# Sequence changes in an antibody Fv against an actinomycete HEAT repeat protein

Target, a HEAT repeat domain-containing protein from Actinomycetes: MHLEESDPVDPATVLNWQDASTLRWTARPEEVDAAFGRGEPLVGVAVIALALNHADADTILPRVGRALEAKDPEIRRQGVIALAHVARLHRTVDRRCLDLLRDCPRGNEADDDLWSFVAHRRLPWWLWRHHLTERLTWLLRDRWRG

Starting Fv: VH: QVQLQESGPGLVKPSETLSLTCTVSGFSILFGIWHWVRQAPGKGLEWLGVILDFGRTRYNTPFTSRLTISVDTSKNQFSLKLSSVTAADTAVYYCARARSWYLAHWGQGTLVTVSS VL: EIVLTQSPDFQSVTPKEKVTITCRASQSLGGTLHWYQQKPDQSPKLLIKHVFTLESGIPSRFSGSGSGTDFTLTINSLEAEDAATYYCQQADSLPLTFGQGTKLEIK

The site was largely helical. It comprised a hydrophobic patch (Val45, Ile48, Ala49, Leu52) bordered by Arg24, an acidic stretch (Glu109, Asp112, Asp113) leading into Trp115, Ser116, Phe117 and His120, and the N-terminal loop. Binder residues are marked VH or VL, and all others belong to the target. Numbering is sequential along each chain rather than by an antibody scheme. All structures and effects on binding were computed predictions, and none was measured.

## 1. VL G31V

The starting Fv served as the first parent, the design to beat. Its VL Gly31, in CDR-L1, had no consistent contact with the target. In a word, the prediction for G31V was better, and by a wide margin.

The valine lay against Trp115 and His120. VL Thr32 also gained contact with Ser116 and VL His50 with Trp115, while CDR-H2 lost some packing against Glu4, Asp7 and Leu52. Covering the aromatic rings with a small hydrophobic side chain probably outweighed those losses. This mutant became the parent.

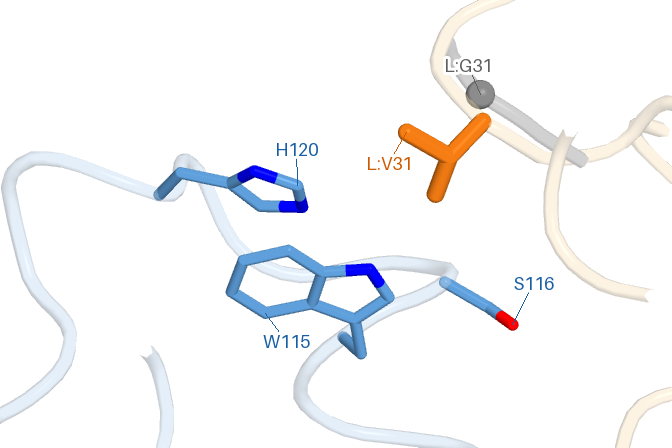
VL G31V beside Trp115, Ser116 and His120, with the old residue in gray, the new in orange and target residues in blue. Each close-up shows one of several predicted models, with close polar atoms joined by dashes; some don't hold up in repeat predictions, and the text doesn't count them.

## 2. VH F54E + VL H50Y

VH Phe54, in CDR-H2, covered the hydrophobic patch and Arg24, to which its backbone also hydrogen-bonded. VL His50, in CDR-L2, touched Trp115 and hydrogen-bonded to Ser116. With both changed, binding was expected to fall far below the parent's.

No reliable placement of the Fv emerged. A carboxylate on a hydrophobic patch would plausibly be costly, but the two changes could not be separated.

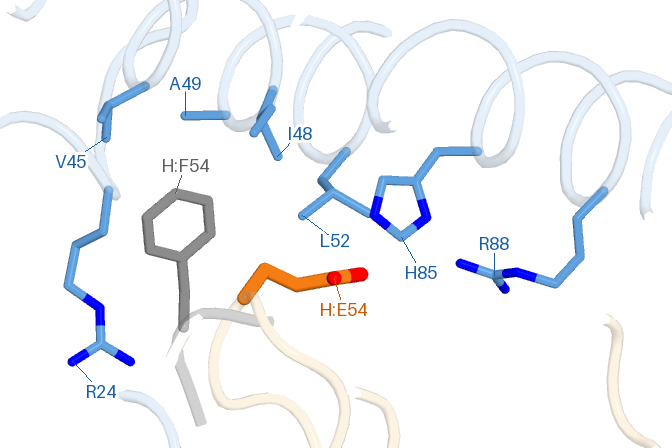
VH F54E overlaid on the parent's pose, near Arg24, Val45, Ile48, Ala49 and Leu52.

## 3. VH S100R

VH Ser100, in CDR-H3, sat against Asp112 and hydrogen-bonded to its backbone, as well as to Asp113 and Ser116. The mutant was predicted to bind far less tightly than the parent.

Its pose was too uncertain to assign contacts. Although arginine complements the nearby acids in charge, it was probably too large for a space where serine made close hydrogen bonds.

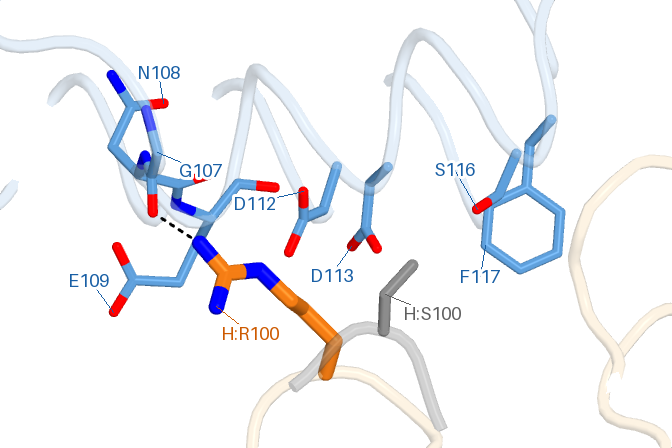
VH S100R with Glu109, Asp112, Asp113 and Ser116.

## 4. VH G55K + T57S

In CDR-H2, VH Gly55 grazed Arg24, and VH Thr57 had no regular partner. The pair was flagged for a possible loss of predicted affinity.

Neither new residue settled against the target, and framework VL Ser60 gained packing against Asp142, so the contacts did not explain the decline. The loop may have needed glycine's backbone freedom.

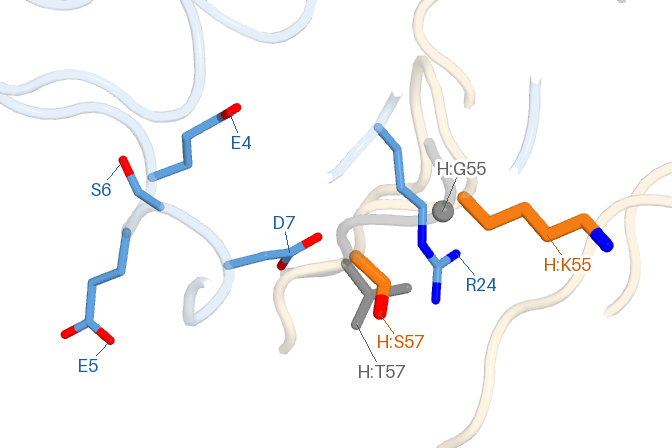
VH G55K + T57S with Glu4 to Asp7 and Arg24.

## 5. VH R99K

VH Arg99, in CDR-H3, formed a salt bridge with Asp112, rested on Glu109 and hydrogen-bonded to the backbones of Gly107 and Asn108. The change was predicted to hurt binding.

Lysine only skimmed Gly107 and Asp112. Positive charge alone appeared insufficient, probably because arginine's broad guanidinium group can bridge several acceptors more readily than a single amine.

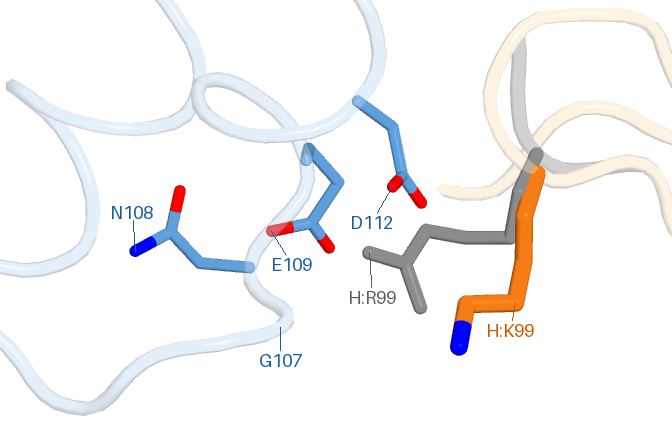
VH R99K with Gly107, Asn108, Glu109 and Asp112.

## 6. VH L52G + VL A91G

VH Leu52, in CDR-H2, had no lasting target contact in the parent, and VL Ala91, in CDR-L3, just reached Phe117. The computed estimate was that the pair strengthened binding.

VH Gly52 lightly touched Leu3, and VL Gly91 remained at the edge of Phe117. These contacts offered no explanation, although either glycine might have relieved crowding or let a loop adjust. Both changes entered the parent.

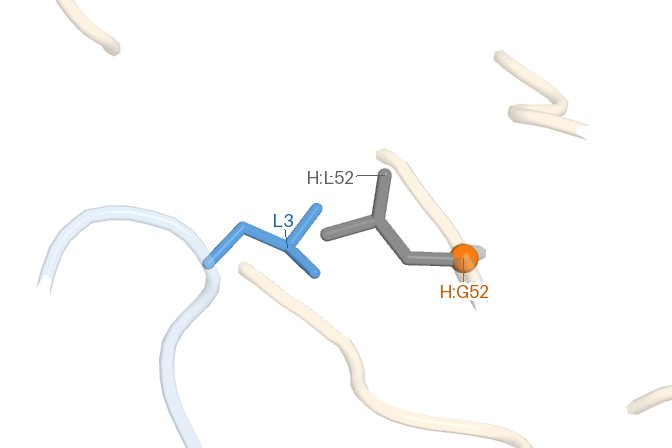
VH L52G with Leu3.

## 7. VH R58H + Y102N

VH Arg58, in CDR-H2, brushed Glu4, while VH Tyr102, in CDR-H3, lay against Asp112 and hydrogen-bonded to it. The one-word prediction for this mutant was worse.

VH His58 made marginal contact with His2 and Leu3, and VH Asn102 had no stable partner. A new hydrogen bond from VL Thr53 to the His131 backbone apparently did not compensate. Losing the tyrosine's hold on Asp112 was a plausible cause, though it was not tested alone.

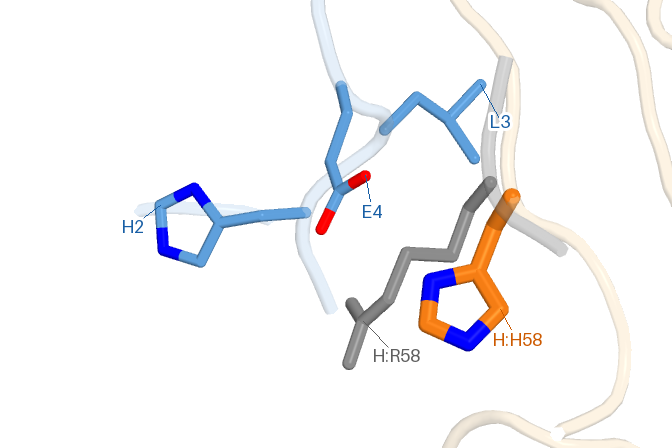
VH R58H with His2, Leu3 and Glu4.

## 8. VH Y102R + VL H50L

This mutant replaced VH Tyr102, which engaged Asp112, and VL His50, which engaged Trp115 and Ser116. Binding was expected to decrease sharply relative to the parent.

VH Arg102 formed a salt bridge with Asp112, and VH Arg56 gained contact with Glu5. VL Leu50 stayed against Trp115 but could not hydrogen-bond to Ser116. The added salt bridge seemingly did not make up for the lost histidine bond, the lost tyrosine contacts, or both.

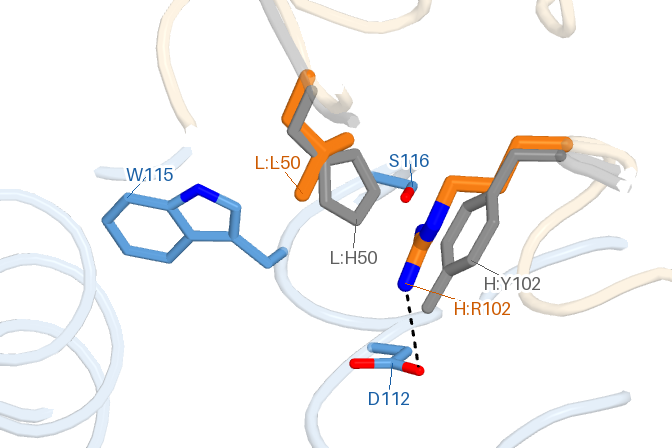
VH Y102R + VL H50L with Asp112, Trp115 and Ser116.

## 9. VL F52S

VL Phe52, in CDR-L2, made only glancing contact with Arg135. The mutant was modelled as binding about as tightly as the parent.

Serine touched Arg135 just as lightly, suggesting that the ring contributed little. The change was not kept.

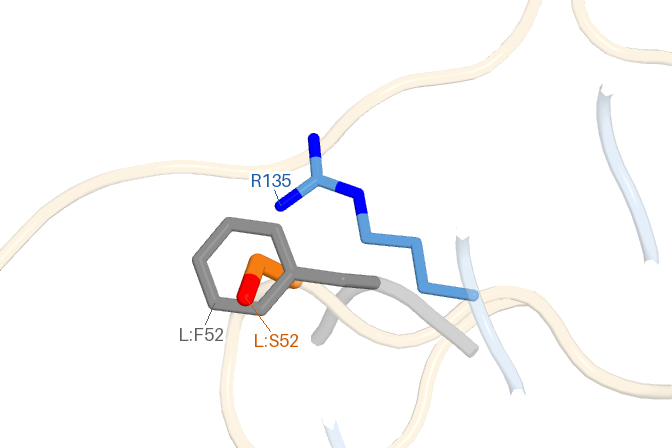
VL F52S with Arg135.

## 10. VH R56I + VL V31Y

VH Arg56, in CDR-H2, contacted Leu52 and hydrogen-bonded to Asn53, but lay near the like charge of Arg24. VL Val31 covered Trp115 and His120. The prediction flagged a possible affinity loss.

VH Ile56 rested on Arg24, removing the charge conflict but giving up Leu52 and Asn53. VL Tyr31 kept only His120, and VH Ser100 lost its bond to the Asp112 backbone. Either change could have been responsible.

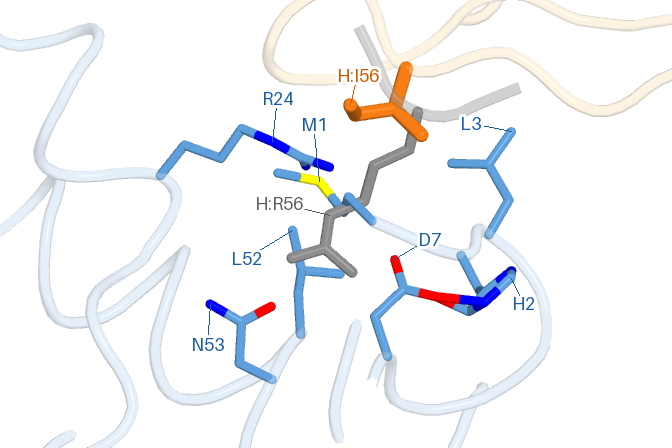
VH R56I with Arg24, Leu52, Asn53 and the target's N-terminal residues.

## 11. VH F54R + R58Y

VH Phe54 spanned Arg24 and the hydrophobic patch, whereas VH Arg58 scarcely met Glu4. Together, the changes were predicted to hurt binding severely.

The Fv shifted. VH Arg54 held only Leu52, through packing and a hydrogen bond to its backbone, and VH Tyr58 grazed Leu3. VH Arg56 lost Leu52 and Asn53. Salt bridges formed from VH Asp53 to Arg88 and from VH Arg97 to Glu109, and VH Leu30 reached Arg24. Along with mutant 2, this suggested that the patch tolerated neither charge at VH position 54, although both mutants carried a second change.

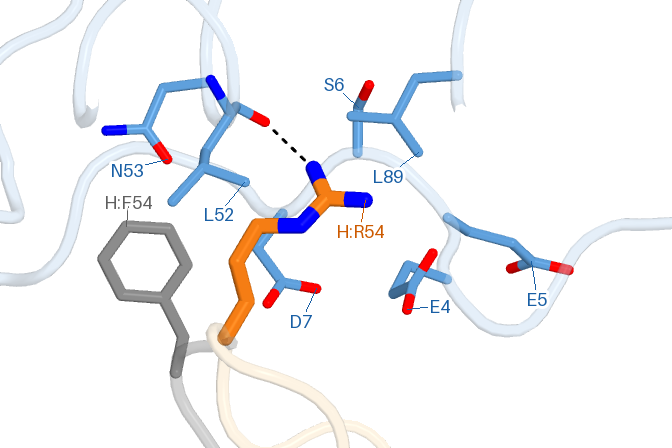
VH F54R, with the parent overlaid on the new pose, near Glu4 to Asp7, Leu52 and Asn53.

## 12. VH A98S + VL D92L

VH Ala98, in CDR-H3, made no persistent target contact, and VL Asp92, in CDR-L3, lay at the fringe of Arg91 and Phe117. The computed guess was that the pair strengthened binding.

Contacts at both positions were essentially unchanged and did not account for the gain. Leucine may have suited the neighbourhood of Phe117, or serine may have steadied CDR-H3. This mutant became the parent.

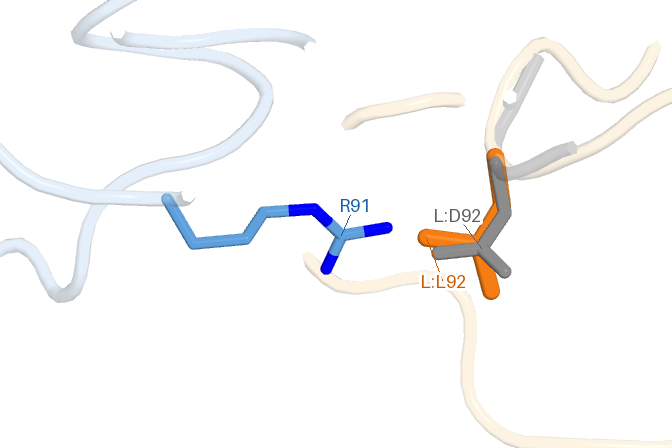
VL D92L with Arg91.

## 13. VL G91D

VL Gly91 was in faint contact with Phe117. Put briefly, the prediction for G91D was far worse.

No dependable pose was obtained. Alanine and glycine had both been accommodated here, so aspartate probably introduced too much bulk or a poorly solvated charge near the aromatic ring.

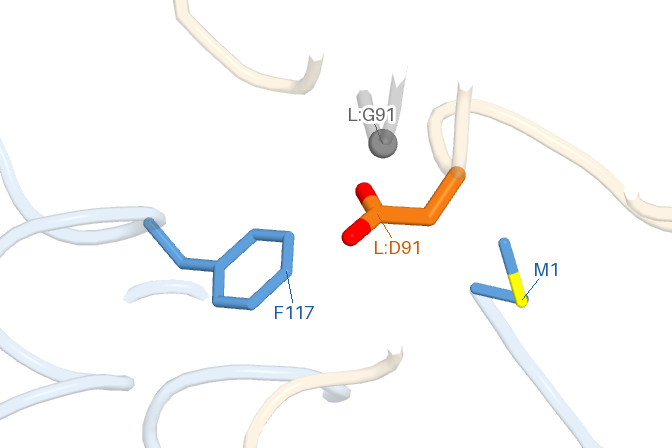
VL G91D with Met1 and Phe117.

## 14. VH L30F

VH Leu30, in CDR-H1, only brushed Ala20. Binding of the mutant was expected to stay roughly level with the parent's.

Phenylalanine found no regular partner, consistent with a peripheral position. The parent was retained.

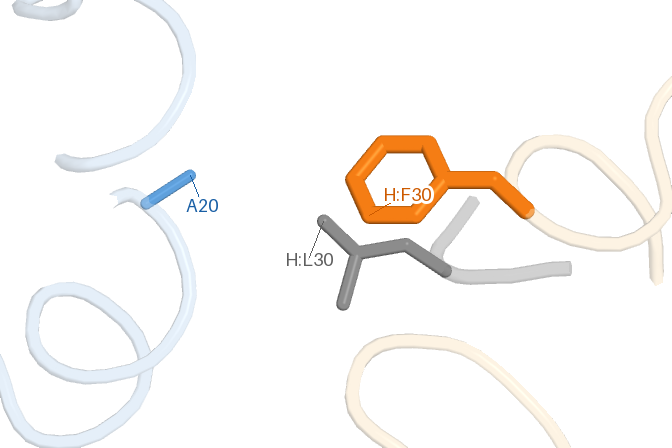
VH L30F with Ala20.

## Final design and preferences of the target

The best design was mutant 12: VH: QVQLQESGPGLVKPSETLSLTCTVSGFSILFGIWHWVRQAPGKGLEWLGVIGDFGRTRYNTPFTSRLTISVDTSKNQFSLKLSSVTAADTAVYYCARSRSWYLAHWGQGTLVTVSS VL: EIVLTQSPDFQSVTPKEKVTITCRASQSLGVTLHWYQQKPDQSPKLLIKHVFTLESGIPSRFSGSGSGTDFTLTINSLEAEDAATYYCQQGLSLPLTFGQGTKLEIK

It carried VH L52G + A98S and VL G31V + A91G + D92L. It was predicted to bind far better than the starting Fv, with a confidently modelled interface.

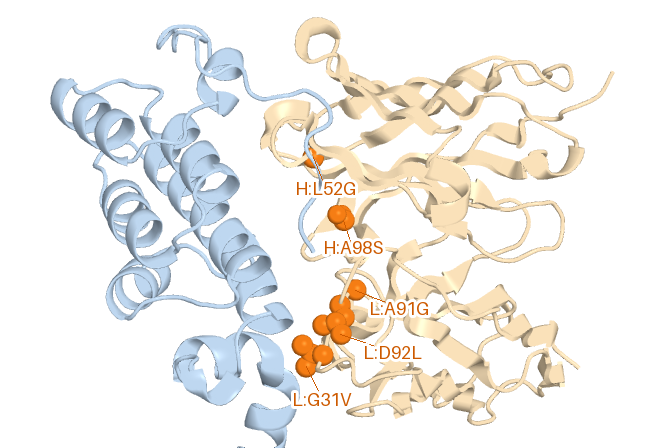
The final complex, with the target in pale blue, the binder in pale orange and the changed side chains as orange spheres.

The predictions favored a binder that engaged three surfaces. On the hydrophobic patch, they favored aromatic side chains, VH Phe54 supported by VH Phe31. Around Asp112, they favored specific hydrogen-bond donors: arginine at VH 99, a small serine at VH 100 and probably tyrosine at VH 102, with VH Trp101 lying against Arg88 and Phe117. Around Trp115, they favored a compact hydrophobic residue at VL 31, the only gain traced to a single change, and probably a histidine at VL 50 that could also bond to Ser116.

The predictions argued against charge at VH 54, bulk at VH 100, lysine at VH 99 and aspartate at VL 91. New salt bridges did not rescue mutants that gave up existing packing and hydrogen bonds.